# Nanobody swaps against a Serratia DUF1493 family protein

The target, a DUF1493 family protein from Serratia: MDDIDNAVFKLIQEHSPYGDKRPITKETDFRSDLRMIWEDVNDMMGEYFEKFHIEPGEYELVTYFPKQQPLRPILHLFGVAKAEPPPKLTAGMLVESAKAGRWLY

The starting nanobody, numbered sequentially along its chain: QVQLVESGGGLVQPGRSLRLSCAASGYGRRIYYMAWYRQAPGKQRELVASIFSDGRTNYADSVKGRFTISRDNGKNTVYLQMNSLKPEDTAVYYCNVGWGGYWGQGTQVTVSS

Structure prediction before any mutation:
């Protein structure tokens, strides 16, 4: 059991609305598995980057948690369609980036 | 409800200095990370400098040694001291909170003879 893994999971658990009732795995998705909203994830990620001294790089929370769906259906210029579902943000991604000292995704 | 108000931009000669400010209001939570980005005509927006609430900073290579970011946590205000300005620093400078979640309207910095 890796010390970094445990420390990151502990931080996630501290922010989880389910506490100990839903164990954290590397596959845990903050939106679907923990039902976290933008503001909660933003707080957790802020503490995460600060506590583990991680360079955020190109990290943007809106990539994973868009604040609102723009009205794009009238953009009929070729190649523009409805926004795809946002990519997952998972505990594994946090663990790997903490080990690297920089955001990897 | 969240507002980011930038100030301090202007027209200056090369080699001179400017100090930008950005006050954040209405956020309601701890602001762990504040940043300055800039966008020149025809270019993509780029990170200039960032600062964590514990004071840790990061700078783009193009501004290291010339720019200094600082913040006042009690005022939720971030500053960018820009020394030894060059024409290539000409851009609109944007304040950012929440890793892309909230942006100011920008302040123009023009460095020209």
């Amino acid at each position: 059991m890796d010390d970094i893994d445990n420390a990151v999971f502990k931080l996630i658990q501290e922010h989880s609305p389910y506490g100990d009732k839903r164990p954290i795995t590397k596959e845990t998705d903050f939106r679907s598995d923990l039902r976290m909203i933008w503001e909660d994830v933003n707080d957790m990620m802020g503490e995460y980057f600060e506590k583990f001294h991680i360079e955020p790089g190109e990290y943007e929370l809106v990539t994973y948690f868009p604040k609102q769906q723009p009205l794009r259906p009238i953009l009929h210029l070729f190649g523009v369609a409805k926004a795809e579902p946002p990519p997952k943000l998972t505990a594994g991604m946090l663990v790997e980036s903490a080990k690297a000292g920089r955001w990897l995704y | 409800q969240v507002q980011l108000v930038e100030s301090g931009g202007g027209l200056v000669q090369p080699g001179r200095s400017l100090r930008l400010s950005c006050a954040a209001s209405g956020y309601g939570r701890r602001i762990y990370y504040m940043a300055w980005y800039r966008q020149a005509p025809g270019k993509q927006r780029e990170l200039v400098a960032s600062i964590f609430s514990d004071g840790r900073t990061n700078y783009a290579d193009s501004v290291k040694g010339r720019f200094t970011i600082s913040r006042d946590n009690g005022k939720n205000t971030v500053y960018l001291q820009m020394n030894s300005l060059k024409p290539e620093d000409t851009a609109v400078y944007y304040c950012n909170v929440g890793w892309g979640g909230y942006w100011g309207q920008g302040t123009q910095v023009t460095v020209s003879s």

All structures and binding outcomes here were predicted by computation, not measured.

## 1. S53R

Ser53, in the binder's CDR2, hydrogen-bonded to Glu50 on a target helix. In predicted binding, the S53R variant was about unchanged, and the starting design remained the baseline. Arg53 formed a salt bridge with Glu50, and binder Tyr32 picked up target Asp43. An exposed ion pair may have been worth little more than the hydrogen bond it replaced.

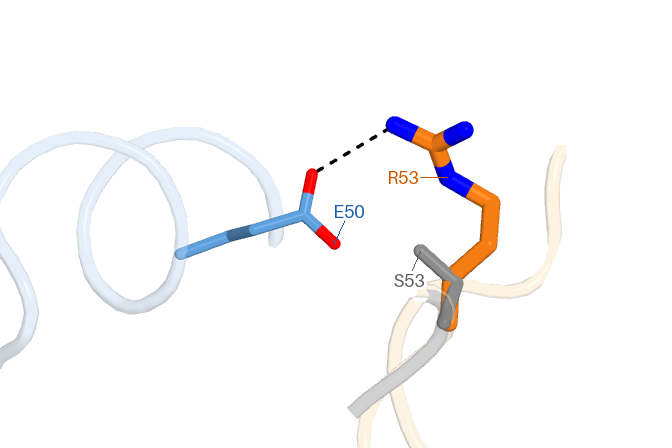
S53R beside target Glu50, with the old side chain gray, the new one orange and the target blue. Only one of the repeated predictions is pictured each time, with dashes for its possible hydrogen bonds; the text follows the consensus of the predictions, so the two can differ.

## 2. S53N

S53N put a neutral amide in place of the hydroxyl that bonded to target Glu50. When it was introduced into the baseline, modelled binding was left essentially unchanged, and the swap was not kept. Asn53 made a backbone hydrogen bond to Glu50, suggesting that the serine side chain was replaceable.

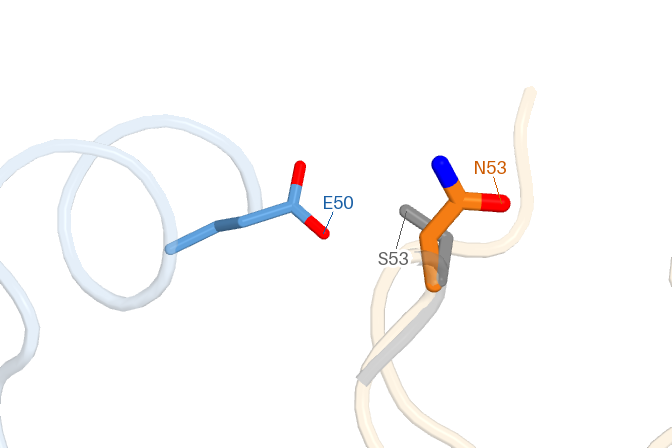
S53N next to target Glu50.

## 3. W99Y+Y102F

In CDR3, Trp99 lay against target Gly46, Phe49, Pro56 and Tyr59 and paired its backbone with that of Leu61, while binder Tyr102 touched target Trp38 and Lys67. The computed effect of W99Y+Y102F on binding was roughly neutral, so the baseline stood.

Tyr99 kept the tryptophan's contacts. Phe102 retained only Trp38, and binder Arg56 lost its hydrogen bond to the backbone of target His53. The replacement rings apparently covered enough of the same surface.

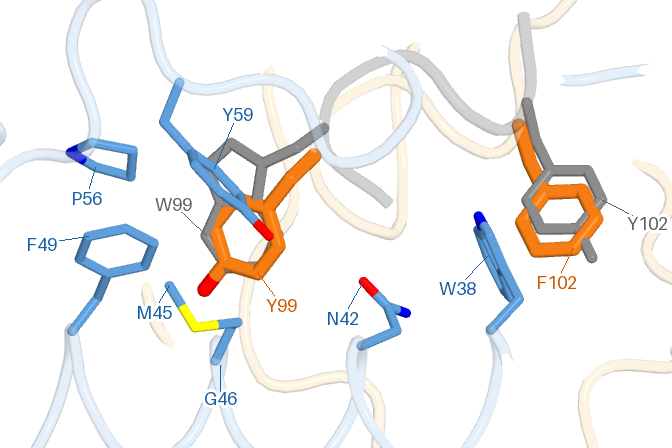
W99Y+Y102F among target residues including Trp38, Gly46, Phe49, Pro56 and Tyr59.

## 4. Y32L+G101A

Tyr32, in CDR1, rested on the target helix at Gly46 and Glu47, and Gly101, in CDR3, only grazed target Trp38, Val62 and Lys67. After Y32L+G101A, the interface was predicted to be less stable, and the pair was dropped.

Leu32 kept both helix contacts, while Ala101 gained packing with Trp38 and a backbone hydrogen bond to Lys67. These contacts did not explain the decline, and this variant could not separate the swaps.

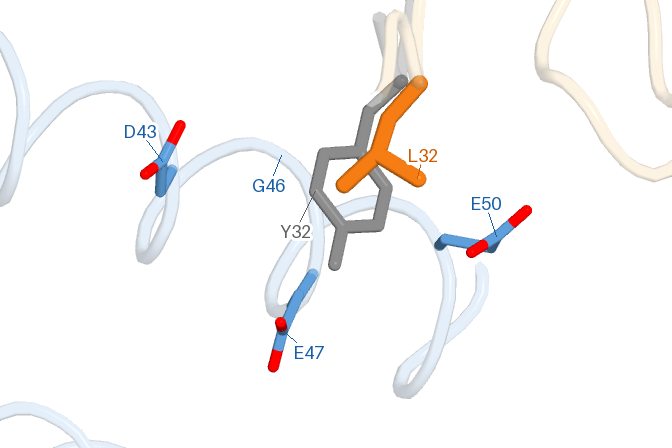
Y32L facing target Asp43, Gly46, Glu47 and Glu50.

## 5. Y27Q+D54Y

Tyr27, in CDR1, hydrogen-bonded to target Asn42. Asp54, in CDR2, sat against target Glu50 and made a backbone hydrogen bond to it despite their like charges. With Y27Q+D54Y, the binder was predicted to bind far less tightly, and neither swap was kept.

The nanobody could no longer be placed reliably on the target. Losing the ring at 27 or crowding position 54 could each have contributed.

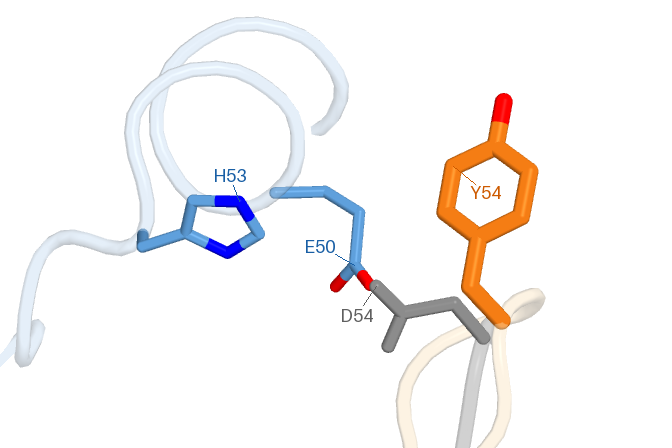
D54Y near target Glu50 and His53.

## 6. F52M+D54N

Phe52, in CDR2, touched target Phe49, Glu50 and Pro56, and binder Asp54 held its negative charge close to that same glutamate. When F52M+D54N was introduced, the modelled complex was tighter, and this variant became the baseline.

Asn54 preserved the packing and backbone hydrogen bond with Glu50, while Met52 touched only Glu50. Packing against target Asp43 passed from binder Arg29 to Tyr32, and binder Arg56 lost its bonds to the backbones of target Phe49 and His53. Relief of charge repulsion plausibly outweighed the losses, though neither swap was tested alone.

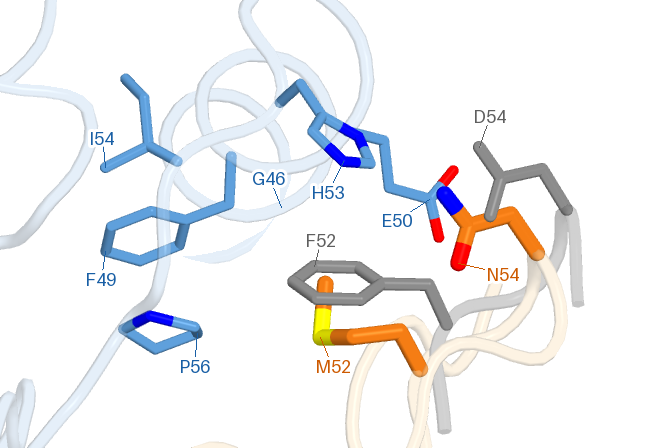
F52M+D54N with target residues including Phe49, Glu50, His53 and Pro56.

## 7. Y27L+S53E

Binder Tyr27 hydrogen-bonded to target Asn42, and binder Ser53 held target Glu50 through both backbone and side chain. Predicted binding of the Y27L+S53E variant was impaired, so it was set aside.

Leu27 found no lasting contact, and Glu53 kept the backbone bond but brought a carboxylate up to Glu50. Binder Arg30 lost its salt bridge to Glu50, although binder Arg29 regained packing with target Asp43. Both repulsion and the missing Asn42 bond were likely costs.

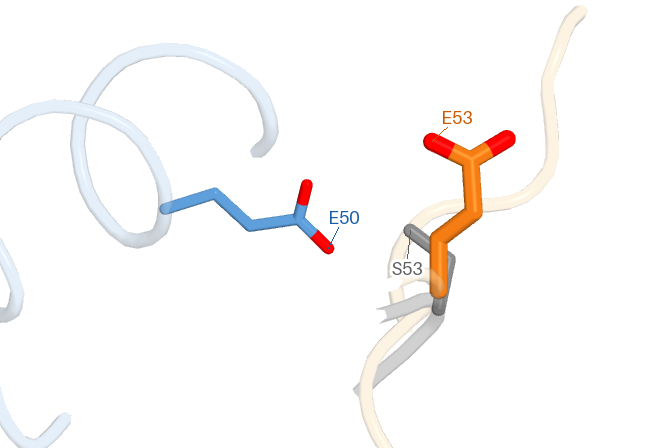
S53E alongside target Glu50.

## 8. R29P

Arg29, in CDR1, formed salt bridges with target Asp40 and Asp43, lay along Glu39 and hydrogen-bonded to its backbone. When R29P was introduced into the baseline, computed binding was greatly weakened, and the arginine stayed.

Pro29 touched only target Trp38, and binder Tyr32 came away from target Asp43 and Glu47. Proline offered this acidic patch no positive charge, and its constrained backbone may also have reshaped the loop.

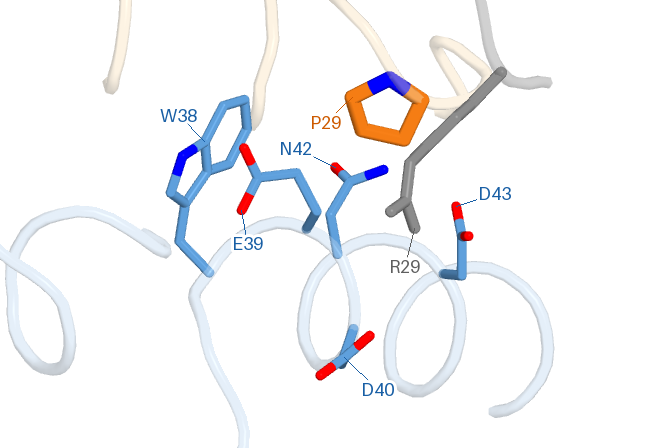
R29P opposite target Trp38, Glu39, Asp40, Asn42 and Asp43.

## 9. R30K+Y102L

Arg30, in CDR1, formed a salt bridge with target Glu50. In this baseline, binder Tyr102 leaned on target Trp38 and hydrogen-bonded to Lys67. The effect of R30K+Y102L on predicted binding was favorable, and both swaps were carried forward.

Lys30 only brushed target Asp43 and Glu50, while Leu102 stayed on Trp38. Binder Gly101 gained a backbone hydrogen bond to Lys67, and binder Arg56 reached target Glu55. Leucine perhaps let CDR3 settle more comfortably, but the gain could not be assigned to either swap.

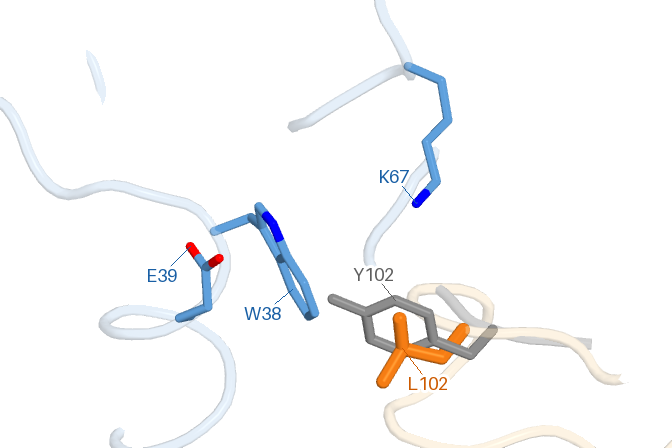
Y102L near target Trp38, Glu39 and Lys67.

## 10. R29E+G98R

Binder Arg29 engaged target Glu39, Asp40 and Asp43, whereas Gly98, in CDR3, scarcely reached target Asn42 and Leu61. After R29E+G98R, the interface was expected to be far less stable, and the baseline was retained.

No dependable binding geometry emerged. Glu29 would probably have been repelled by the acidic patch, and Arg98 may not have fitted the space left by a glycine.

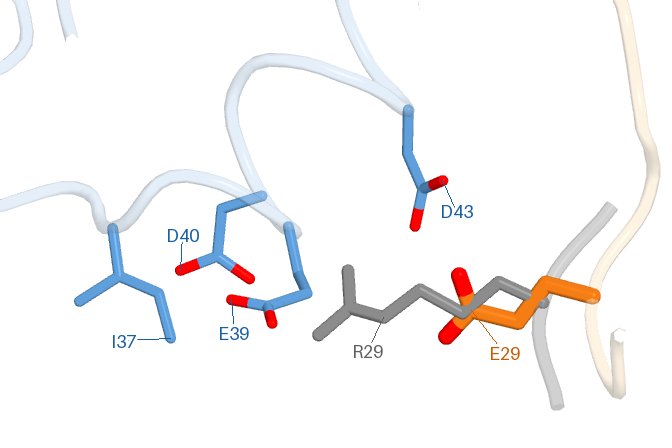
R29E with target Ile37, Glu39, Asp40 and Asp43.

## 11. W99I+L102V

Binder Trp99 now spanned target Asn42, Gly46, Phe49, Pro56, Tyr59 and Glu60, with its backbone bonded to Leu61, and binder Leu102 covered target Trp38. With W99I+L102V, the modelled binder appeared to bind much less tightly, and the pair was discarded.

Ile99 touched only Trp38, Val102 had no stable partner, and binder Gly101 lost its bond to target Lys67. Binder Met52, Arg56 and Asn58 now met target Phe49, His53 and Glu55, respectively. The smaller, branched side chains probably failed to anchor CDR3, letting the nanobody shift.

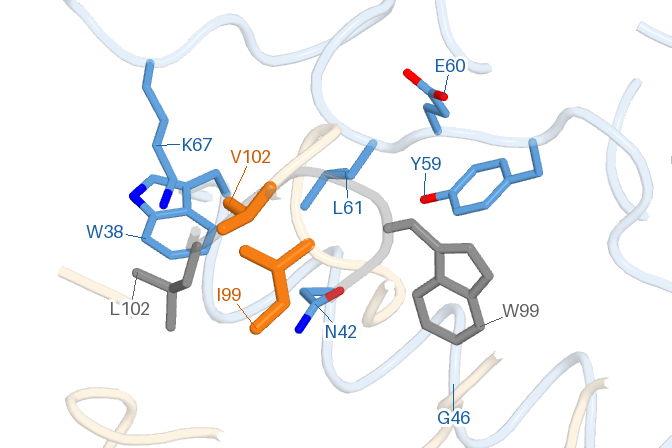
W99I+L102V with target residues including Trp38, Asn42, Tyr59, Leu61 and Lys67.

## 12. Y32H+N54L

Binder Tyr32 stretched across target Asp43, Gly46, Glu47 and Glu50, and binder Asn54 rested against Glu50 with a backbone hydrogen bond. When Y32H+N54L was introduced, the predicted complex was much weaker, so the baseline held.

His32 reached only Gly46 and Glu47. Leu54 kept the asparagine's contacts, but binder Arg56 lost its packing and salt bridge with target Glu55. Reduced coverage of the helix and a greasy side chain beside a carboxylate may both have hurt.

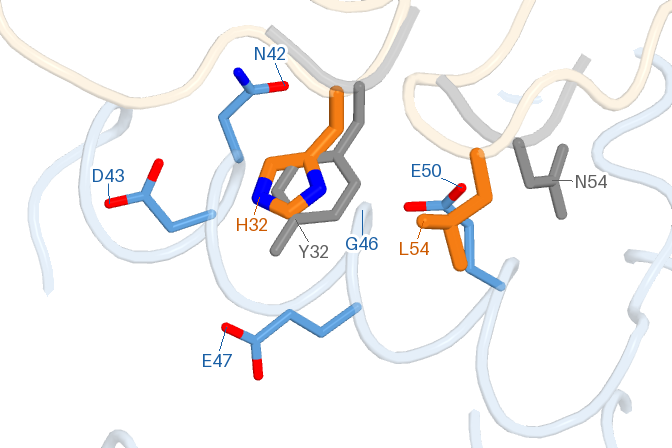
Y32H+N54L along target Asn42, Asp43, Gly46, Glu47 and Glu50.

## 13. Y27F+K30R

Binder Tyr27 lay against target Trp38 and hydrogen-bonded to Asn42, while binder Lys30 made only glancing contact with target Asp43 and Glu50. In computed binding, the Y27F+K30R variant was severely impaired, and it was not adopted.

Phe27 hardly reached either of the tyrosine's partners. Arg30 restored the Glu50 salt bridge, and binder Arg56 lost its packing with target Glu55. The missing hydroxyl was a plausible cause, though the return to arginine may also have undone part of the gain in variant 9.

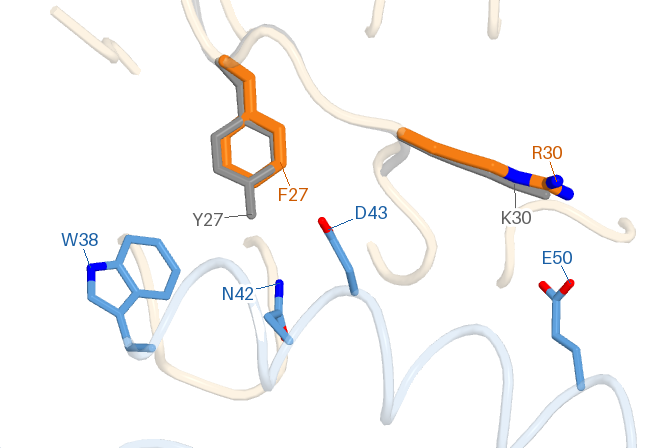
Y27F+K30R beside target Trp38, Asn42, Asp43 and Glu50.

## 14. R29I+Y32N

Between them, binder Arg29 and Tyr32 followed the target helix from Glu39 to Glu50, supplying salt bridges and aromatic packing, respectively. When R29I+Y32N was introduced into the baseline, predicted binding was sharply weakened, and both swaps were rejected.

The modelled placement was too uncertain to read contacts from. Removing the charge and the ring together presumably cost CDR1 much of its hold.

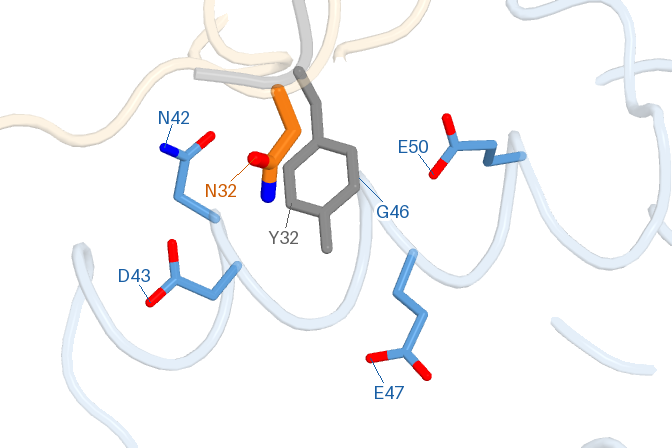
Y32N with target Asn42, Asp43, Gly46, Glu47 and Glu50.

## 15. W99F

W99F shrank the CDR3 ring that bridged the target helix at Asn42, Gly46 and Phe49 and the loop at Pro56, Tyr59 and Glu60. Its effect on modelled binding was detrimental, so tryptophan remained.

Phe99 kept the backbone bond to target Leu61 but no longer reached Asn42 or Glu60. Binder Tyr27 and Arg56 also lost packing with target Trp38 and Glu55, respectively. Since tyrosine had been tolerated in variant 3, albeit in another background, size alone seemed an incomplete explanation, and a polar group on the ring may have mattered too.

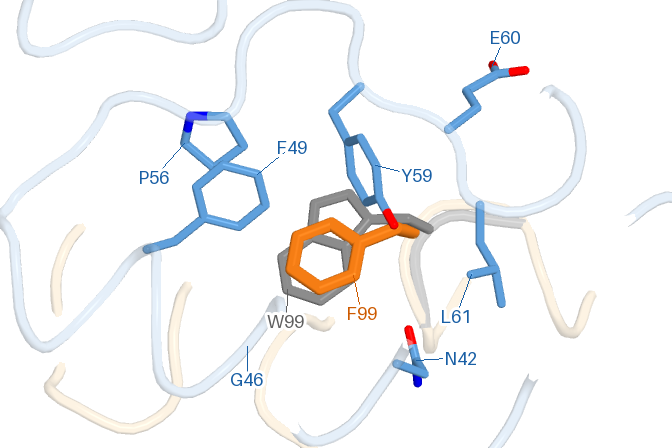
W99F amid target Asn42, Gly46, Phe49, Pro56, Tyr59, Glu60 and Leu61.

## 16. R29S+S53D

Binder Arg29 paired with target Asp40 and Asp43, and binder Ser53 hydrogen-bonded to target Glu50. After R29S+S53D, the computed interface was far less stable, and the baseline was left alone.

The model gave no trustworthy arrangement of the two proteins. Charge was the likely problem, since the variant removed a positive group and added a negative one opposite an acidic helix.

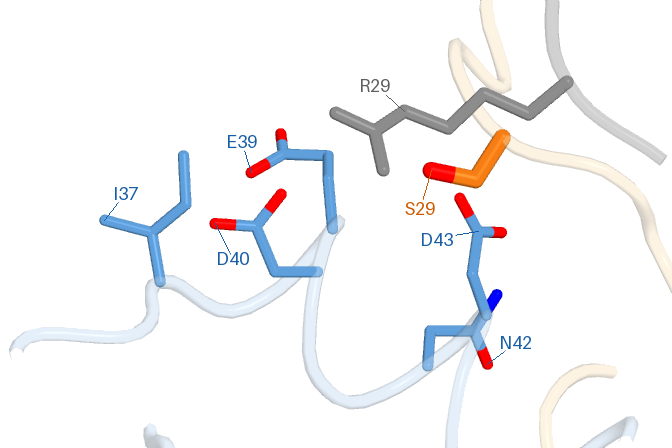
R29S with target Ile37, Glu39, Asp40, Asn42 and Asp43.

## 17. G101A

Gly101, in CDR3, made a backbone hydrogen bond to target Lys67 but had no side chain to pack. With G101A, the binder was predicted to bind more tightly, and the swap was kept.

Ala101 preserved that bond and added packing against target Trp38, although binder Trp99 lost touch with target Pro56. The methyl group probably filled a small gap and may have steadied the loop. This pointed to Y32L as the liability in variant 4, though the baseline had since changed.

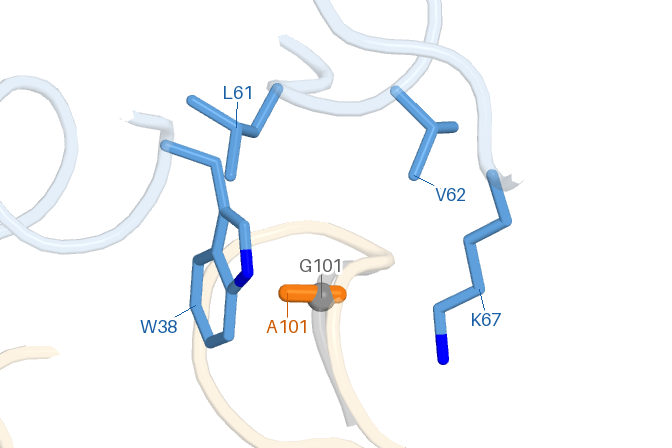
G101A beside target Trp38, Leu61, Val62 and Lys67.

## What this target wants from a binder

The best design carried R30K+F52M+D54N+G101A+Y102L and was predicted to bind far better than the starting nanobody.

Its sequence: QVQLVESGGGLVQPGRSLRLSCAASGYGRKIYYMAWYRQAPGKQRELVASIMSNGRTNYADSVKGRFTISRDNGKNTVYLQMNSLKPEDTAVYYCNVGWGALWGQGTQVTVSS

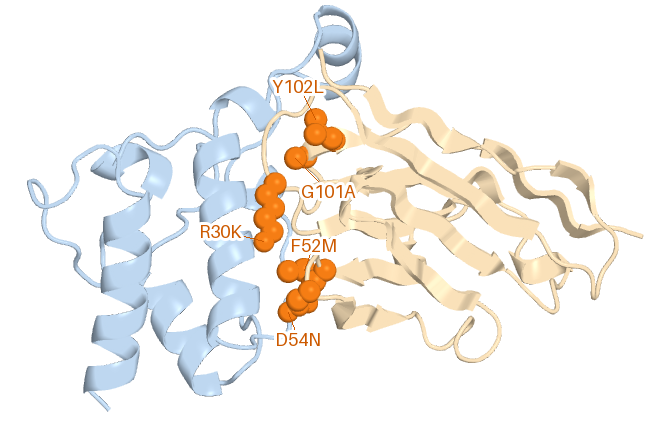
The whole final complex, with the target pale blue, the binder pale orange and the side chains that differ from the start as orange spheres.

Along the target's acidic helix, the predictions favored three CDR1 anchors: Arg29 for salt bridges to target Asp40 and Asp43, Tyr27 for a hydrogen bond to target Asn42, and Tyr32 for a broad ring over target Gly46 and Glu47. Around target Glu50 they favored the uncharged CDR2 set of Met52, Ser53 and Asn54, with arginine or asparagine tolerated at 53. A salt bridge to Glu50 from binder position 30 or 53 brought no evident benefit.

In CDR3, the predictions favored tryptophan at 99, or possibly tyrosine, with its backbone paired to target Leu61. They also favored the modest nonpolar side chains of binder Ala101 and Leu102 against target Trp38.

They disfavored replacing binder Tyr27, Arg29 or Tyr32, placing acidic residues opposite the helix, and putting isoleucine or phenylalanine at 99 or bulky hydrophobic groups at 54. Most of those warnings came from paired swaps, so the firmest were the ones that single swaps supported: keep Arg29 and Trp99.